Mutations in a minibinder against a GIY-YIG nuclease family protein

The target is a GIY-YIG nuclease family protein from Alphaproteobacteria.

Target sequence: MGTIVTWPGASGTSYRTELFPIGTQFNAVSGVYILCASTSPDRWTALYVGETQSLYDRLNANPGAHDGIVCASGCGATHIAVMRADGDALRLLVETDLRHSLNPPCNKQSVPAKTIADILG

Starting binder sequence: QKAGPFYEKSDEEYKNFEKKFDDFVEEIKKNADKLSPEDLRKLKKMLLDIGSGGLSLEEMEEKLEKVKKVFEKMLKKAQ

The two are predicted to dock like this:
């Protein structure tokens, strides 16, 4: 069981995540994940926010193929905060809300607006 | 070491919720031009609260039904 860390979204929603060391093996569930590093014992800085239909596929099977994960590792990421997000729409909404609040250095900001979340935004 | 969030493999129930959620988002999109920006922000906030983590499937379904009722009221007021 990992430590619980909450993250603020731009909407004002707080997101409950479970924090694990990099290298932890995950089940193949849909989710949102945050690569992060400690700035002090109780403080975590978000380096990359991502989403995936399978945490296992993204974080365990082939993490080196993802630019954001590679960037976060190079910036000193030591942990991954994860949460389940069921459904494509919900997962994208949550990821976008977190990304807009946390503004992580490894998320590329030139990417065009996402589909469903942009309309609701 | 095997750690991380995992949920019971009752995929059918989660797939049913995912479909309900996605269908509802599509319904909002079809009617988005009938709603004020403030109404859309309120709906988005309510949907995001469902995805805030720590809710059971039953709780998520319950909240989704509440958002649908709010949406219906917004549409009636916009007519």
């Amino acid at each position: 069981m990992g430590t619980i860390v909450t993250w603020p979204g731009a909407s004002g929603t707080s997101y409950r995540t479970e924090l694990f060391p990099i290298g932890t093996q995950f089940n193949a569930v849909s989710g949102v994940y945050i690569l992060c590093a400690s700035t002090s014992p109780d403080r975590w800085t978000a380096l990359y926010v991502g989403e995936t239909q399978s945490l296992y596929d993204r974080l365990n099977a082939n993490p080196g193929a993802h630019d954001g994960i590679v960037c976060a590792s190079g910036c000193g990421a030591t942990h991954i905060a994860v949460m389940r997000a069921d459904g494509d729409a919900l997962r994208l909404l949550v990821e976008t809300d977190l990304r807009h609040s946390l503004n992580p250095p490894c998320n590329k900001q030139s990417v065009p607006a996402k589909t469903i979340a942009d309309i609701l935004g | 070491q095997k750690a991380g969030p995992f949920y019971e493999k009752s995929d059918e129930e989660y797939k049913n919720f995912e479909k309900k959620f996605d269908d509802f988002v599509e319904e909002i999109k079809k009617n988005a031009d009938k709603l004020s920006p403030e109404d859309l922000r309120k709906l988005k906030k309510m949907l995001l609260d469902i995805g805030s983590g720590g809710l059971s499937l039953e709780e998520m379904e319950e909240k989704l039904e509440k958002v649908k009722k709010v949406f219906e009221k917004m549409l009636k007021k916009a007519q």

All structures and binding effects described here are computed predictions, not measurements.

The first mutant, G4S+F6L+Y7P, alters the binder's N-terminal loop. In the starting design, which is the initial reference, Gly4 grazes target Phe20, Phe6 has no lasting contact, and Tyr7 rests on target Arg84. The predicted annotation is affinity-neutral. Leu6 reaches target Phe26 and Val82, and the Pro7 backbone hydrogen-bonds to target Asn27, perhaps offsetting the lost tyrosine contact. The reference stays.

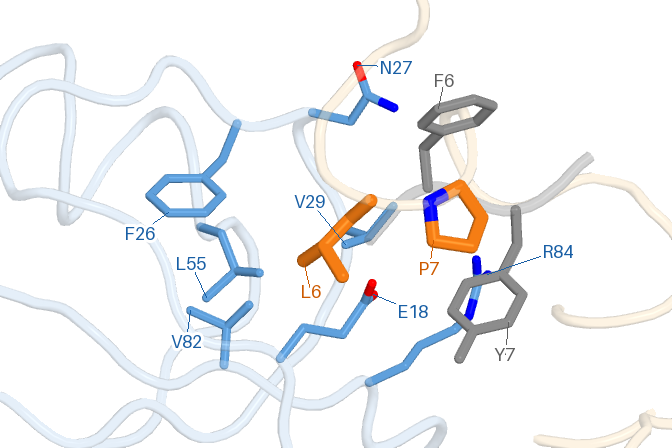
F6L and Y7P near target Phe26, Asn27, Val82 and Arg84, with old side chains gray, new ones orange and target residues blue. Throughout, dashed lines are the polar contacts of just the one model drawn; the text goes by what most predictions agree on, which may be fewer bonds.

P5L+Y7F replaces Pro5, which brushes target Glu18 and Asn27, and again removes Tyr7 from target Arg84. Introduced into the reference, it produces no net change in predicted binding and is set aside. Neither new residue holds a contact, suggesting that this loop contributes little as it stands.

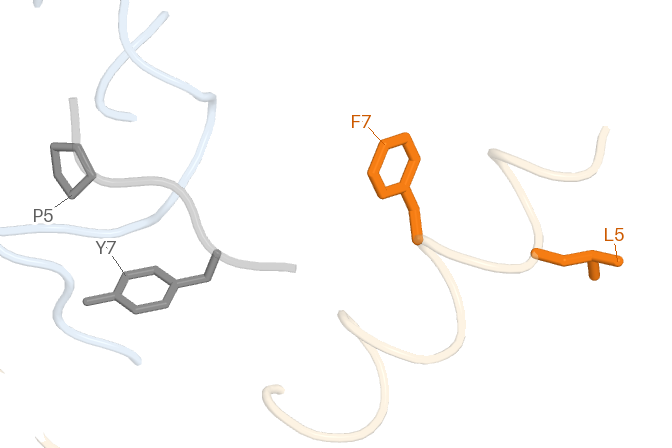
P5L and Y7F, with the old binder laid onto the new pose and no target residue close enough to draw.

Y14R+E26K changes helix 1, where Tyr14 lies against target Arg84 and Asp86 and Glu26 is off the interface. The mutant is classified as neutral for predicted affinity and is not kept. Arg14 forms a salt bridge with Asp86 but brings positive charge close to Arg84, so attraction and repulsion may cancel.

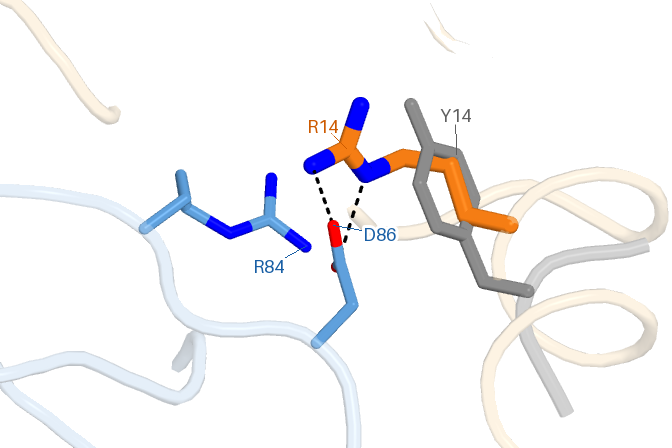
Y14R beside target Arg84 and Asp86.

A3V+G51Y enlarges two small residues. Ala3 skims target Phe20 and Thr24 to Phe26, while Gly51, in helix 2, lightly meets target Tyr15, Met83, Leu90 and Val94. The predicted outcome is a large loss of affinity, and the reference stands. No reliable binding pose emerges. Glycine probably lets helix 2 approach closely where a ring cannot fit, though the mutations are not separated.

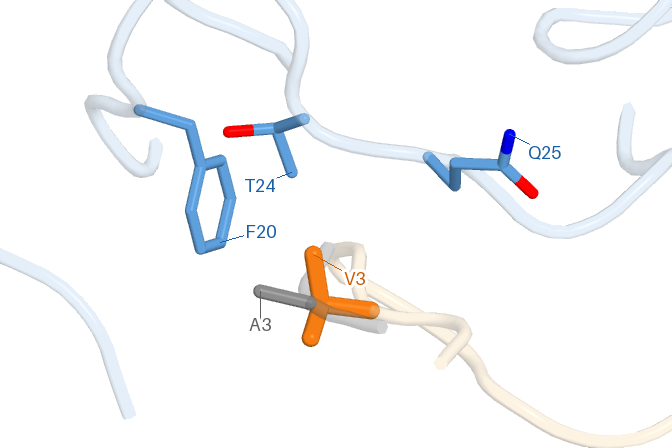
A3V with target Phe20, Thr24 and Gln25.

L40K+S52R replaces Leu40, in marginal contact with target Leu120, and Ser52, which hydrogen-bonds backbone to backbone with target Arg16. The predicted annotation is affinity-enhancing, and this mutant becomes the reference. Lys40 settles against Leu120, and Arg52 preserves the backbone bond. Binder Lys44 gains a hydrogen bond to the backbone of target Gly121, although binder Asp49 loses its bond to target Thr13. A closer hold on the target's C-terminal end may explain the gain.

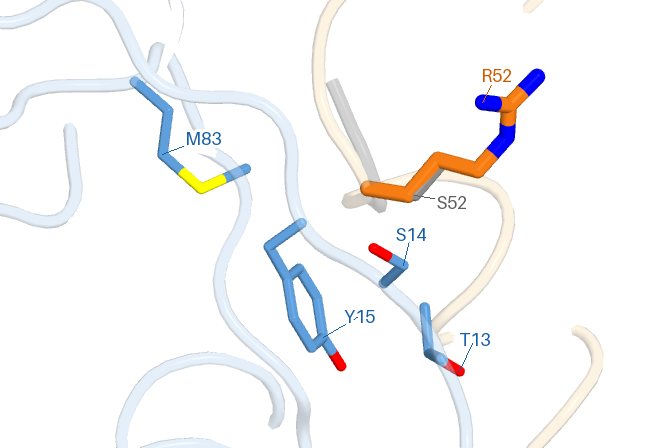
S52R with target Thr13, Ser14, Tyr15 and Met83.

E18A+K44L removes two charges. Glu18 sits against target Asp86 and Gly87, and Lys44 lies along target Leu120 and bonds to Gly121. Together the mutations produce a large gain in predicted binding and are carried forward. Ala18 still contacts Asp86, Leu44 meets target Ile116 and Ala117, and binder Lys40 takes over the Gly121 bond. Relief of repulsion between two acids and a better match to a nonpolar helix are both plausible contributions.

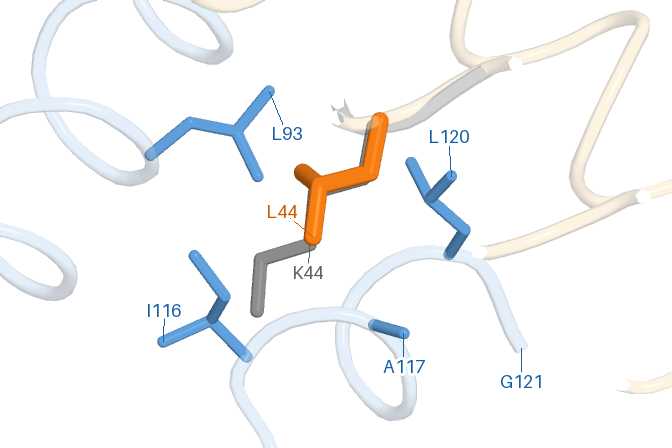
K44L with target Leu93, Ile116, Ala117, Leu120 and Gly121.

F6M+L48A changes Phe6, now just within reach of target Arg84, and Leu48, which covers target Leu93, Val94 and Asp97. Its predicted classification is affinity-neutral, so the reference is unchanged. Met6 finds no partner, and Ala48 contacts target Thr13 instead. Leucine appears dispensable despite its central location, although new contacts from binder Pro5 and Tyr7 could be compensating.

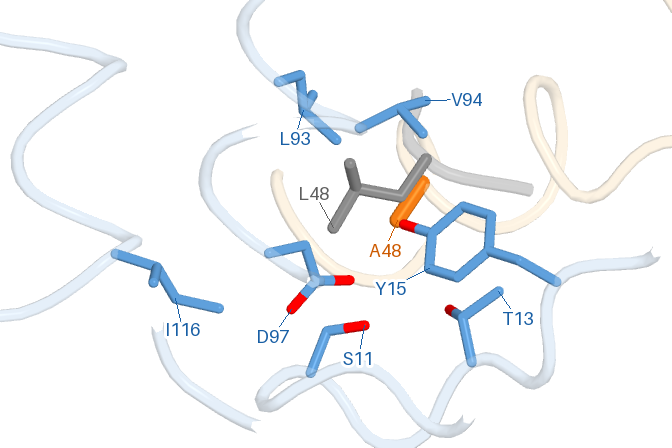
L48A with target Thr13, Leu93, Val94 and Asp97.

A3D+F6Q+K40L alters Ala3, which rests on target Phe26, and the lightly engaged Phe6, and reverts Lys40, the partner of target Gly121. A loss of affinity is predicted, and the mutant is dropped. Asp3 only brushes target Gln25, while Gln6 and Leu40 make no persistent contact. Leucine's side chain cannot donate a hydrogen bond, and a charge may sit poorly by Phe26; either could account for the loss.

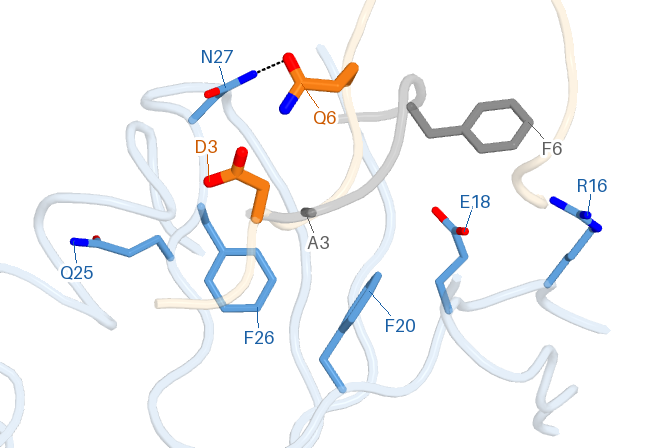
A3D and F6Q with target Phe20, Gln25, Phe26 and Asn27.

V25L+K29M changes Val25, against target Ala89, and Lys29, against target Leu120. The predicted annotation is affinity-reducing, and the reference stays. Both replacements make only glancing contacts, and binder Ala18 and Asp22 lose contacts along target Asp86 to Asp88. Helix 1 seems to sit less snugly, even though the new side chains are hydrophobic.

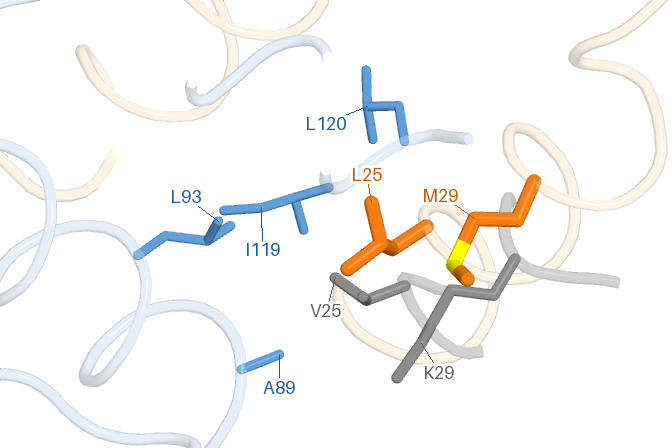
V25L and K29M with target Ala89, Leu93, Ile119 and Leu120.

D11E+E38A+K66A involves Asp11, which grazes target Arg84, and two residues away from the interface. Introduced into the reference, it produces a predicted gain in binding and is adopted. None of the new side chains holds a target contact, but binder Lys2 now lies on target Phe26 and Asn27, and the Pro5 backbone bonds to Asn27. Any effect is presumably indirect, and the contacts do not reveal its cause.

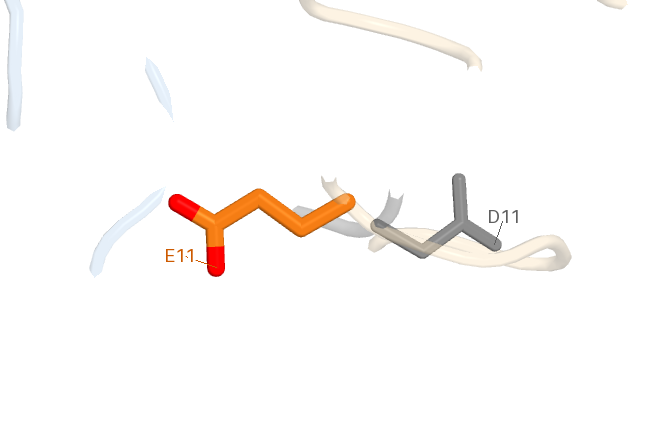
D11E, with no target residue close enough to draw.

P37Q+L47R changes helix 2 at Pro37, clear of the target, and Leu47, which leans on target Leu93. It is classified as strongly reducing predicted affinity and is discarded. Arg47 only skims target Leu90 and Leu93, and helix 1 loses contacts with target Asp86, Asp88 and Leu120. A charge among these leucines is probably costly, since it gives up water without finding a partner.

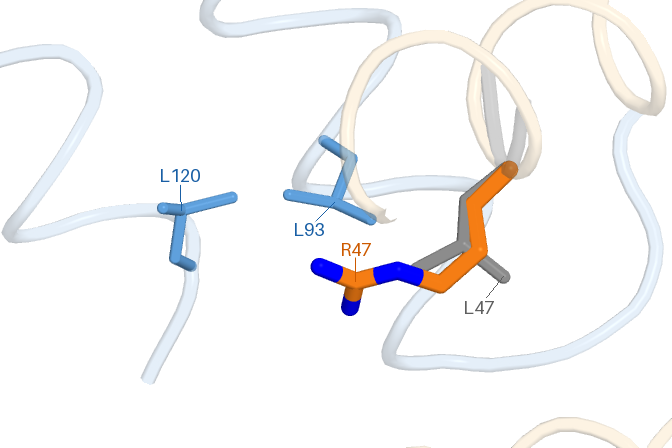
L47R with target Leu93 and Leu120.

F6H+L47R pairs the same replacement of Leu47 with a change at Phe6, loosely associated with target Asn27, Val29 and Arg84. The predicted outcome is a loss of affinity, so the reference stands. His6 gains a backbone hydrogen bond to Arg84, yet Arg47 again fits loosely and the same helix 1 contacts disappear. The recurrence with a different partner mutation points to the arginine.

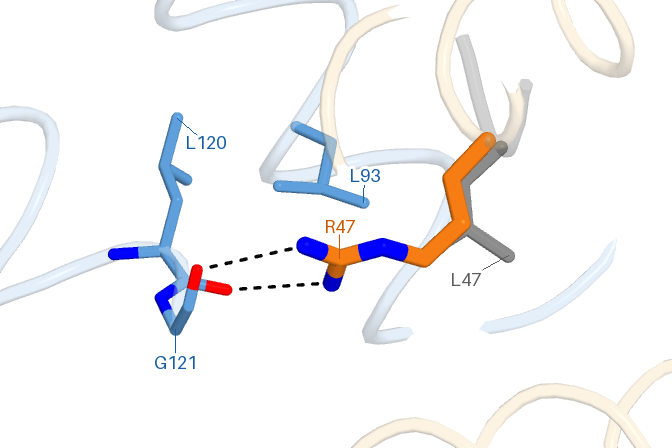
L47R with target Leu93, Leu120 and Gly121.

L48Y+G51W puts aromatic rings in place of Leu48, on target Leu93, Val94 and Asp97, and Gly51, near target Tyr15, Met83, Leu90 and Val94. The predicted annotation is strongly affinity-reducing, and neither mutation is kept. Tyr48 makes hydrogen bonds with target Thr13 and Leu93, and Trp51 meets Leu90, but the binder shifts and its N-terminal loop loses contacts. Together with the G51Y mutant, this suggests too little room for a ring at position 51.

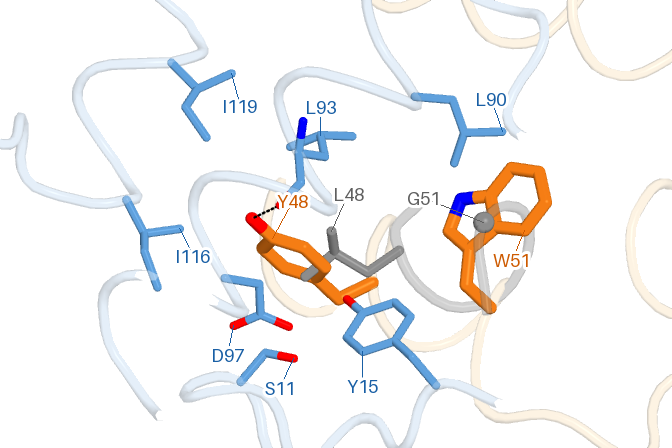
L48Y and G51W with target Tyr15, Leu90, Leu93, Asp97 and Ile116.

Y7F+L44G takes the hydroxyl from Tyr7, against target Val29 and Arg84, and the whole side chain from Leu44, against target Ile116 and Leu120. Predicted binding shows no net change, and the reference stays. Phe7 disengages and Gly44 keeps only faint contact, while binder Lys40 and Leu47 reach target Ala117 and Leu120, respectively. These neighbors may cover for the missing leucine.

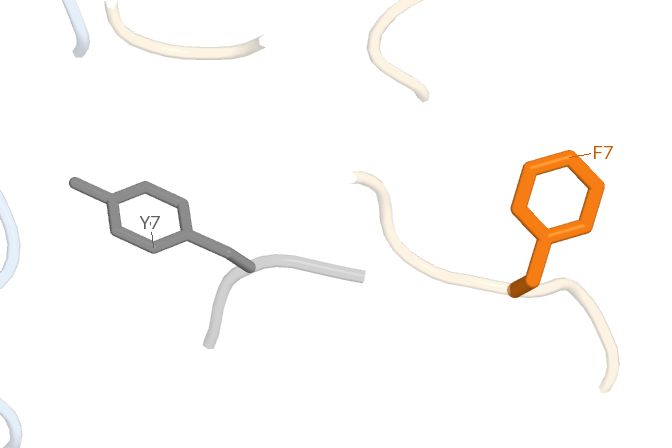
Y7F, with the old binder laid onto the new pose and no target residue close enough to draw.

V25F+L48V enlarges Val25, on target Ala89, and shortens Leu48, on target Leu93, Val94 and Asp97. The predicted classification is affinity-neutral, and the mutant is not adopted. Phe25 spreads across target Ala89, Leu93, Ile119 and Leu120, while Val48 meets Leu93 and Ile116. Position 25 can evidently take a ring here, so bulk alone is unlikely to explain the V25L+K29M result.

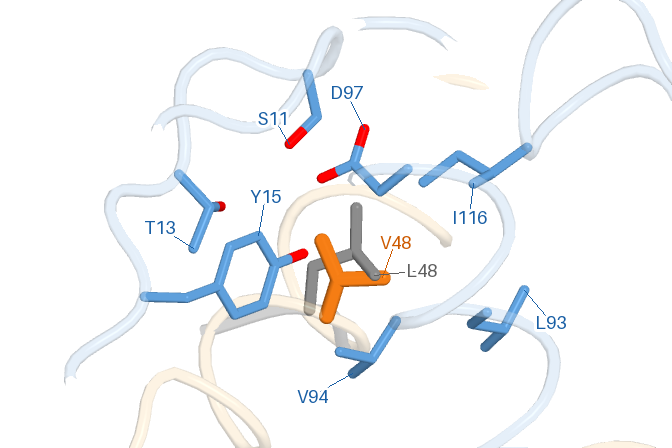
L48V with target Leu93, Val94, Asp97 and Ile116.

Q1L+A18K+R52Y changes Gln1, which brushes target Gln25, Ala18, against target Asp86, and Arg52, backbone-bonded to target Arg16. A large loss of affinity is predicted, and the reference stands. Leu1 makes no contact, and Lys18 forms no salt bridge with Asp86 despite its opposite charge. Tyr52 lies against target Tyr15 and Met83 without the backbone bond, and N-terminal contacts are lost too. Crowding at 18 and the missing bond are both candidate causes.

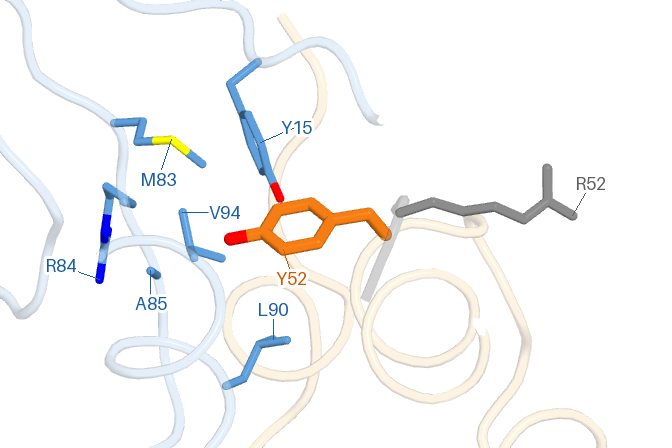
R52Y near target Tyr15 and Met83, with the old binder laid onto the new pose.

K2Y+A3F+L44I replaces Lys2, along target Gln25 to Asn27, Ala3, on target Phe20 and backbone-bonded to Gln25, and Leu44, on target Ile116 and Leu120. The predicted annotation is affinity-neutral, leaving the reference in place. Tyr2 additionally reaches target Tyr56, Phe3 adds contact with target Thr24 and Asn27, and Ile44 keeps leucine's partners. The loop seems to have room for rings without profiting from them.

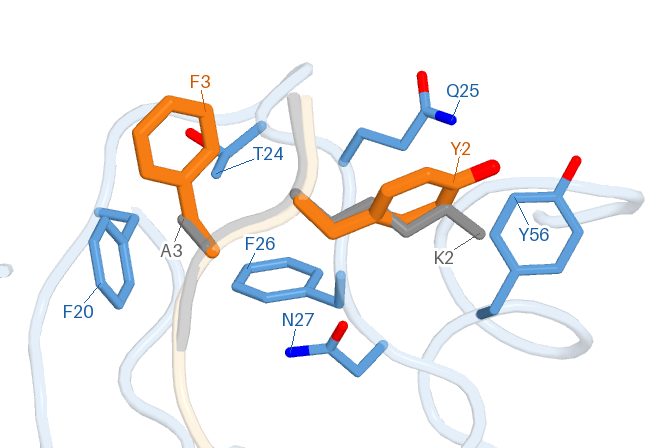
K2Y and A3F with target Phe20, Thr24, Gln25, Phe26, Asn27 and Tyr56.

A18V+L44V places valine at both Ala18, beside target Asp86, and Leu44, beside target Ile116 and Leu120. It produces a large loss in predicted binding and is discarded. Both valines keep those partners, while binder Lys2 and Ala3 lose contacts, so the immediate surroundings explain little. Because glycine and isoleucine are tolerated at 44, suspicion falls on position 18, where a branched side chain may crowd Asp86 or strain helix 1.

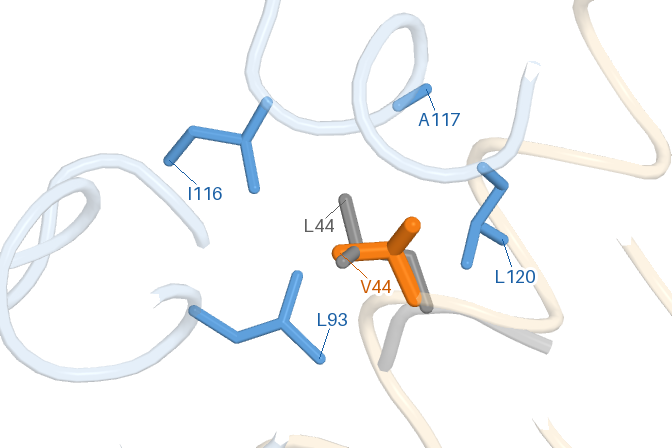
L44V with target Leu93, Ile116, Ala117 and Leu120.

Y14R+M60Q changes Tyr14, on target Arg84 and Asp86, and Met60, which reaches weakly toward the same pair from helix 3. Its predicted classification is affinity-neutral, and it is not kept. Arg14 again combines a salt bridge with nearby like charge, and Gln60 loses contact. Binder Lys2 and Ala3 shed the same contacts as in A18V+L44V, suggesting that these matter little on their own.

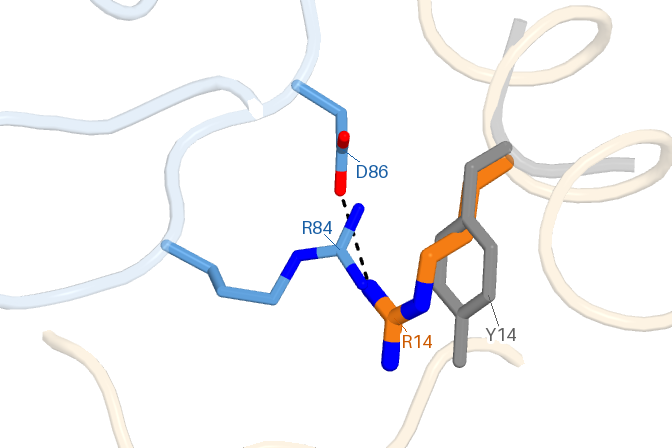
Y14R with target Arg84 and Asp86.

The best design overall carries D11E+E18A+E38A+L40K+K44L+S52R+K66A. Its interface is modelled with confidence, and its predicted binding is far better than that of the starting design.

Final binder sequence: QKAGPFYEKSEEEYKNFAKKFDDFVEEIKKNADKLSPADKRKLLKMLLDIGRGGLSLEEMEEKLEAVKKVFEKMLKKAQ

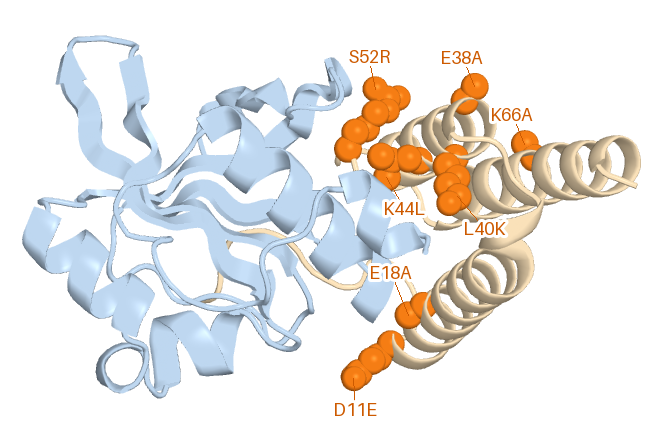
The whole final complex, with the target pale blue, the binder pale orange and side chains that differ from the start as orange spheres.

The predictions favor a nonpolar binder face over target Ala89, Leu90, Leu93, Val94, Ile116 and Leu120, supplied by Phe21, Val25, Leu44, Leu47 and Leu48. Position 47 is best left hydrophobic, whereas 44 and 48 can accept some smaller residues. Around this face, the favored designs hydrogen-bond to the target's backbone: Asp22 to Asp88 and Ala89, Lys40 to Gly121, and the main chain of residue 52 to Arg16.

They also favor small residues where the chains come close, namely alanine at 18 against target Asp86 and glycine at 51. Tyr14 suits the oppositely charged target pair Arg84 and Asp86 as well as arginine does, and the N-terminal loop tolerates varied side chains with no predicted gain. The changes to avoid, all seen only in combination, are arginine at 47, rings at 51, and valine or lysine at 18, with further caution over tyrosine at 48 or 52, the loss of Lys40, and V25L+K29M.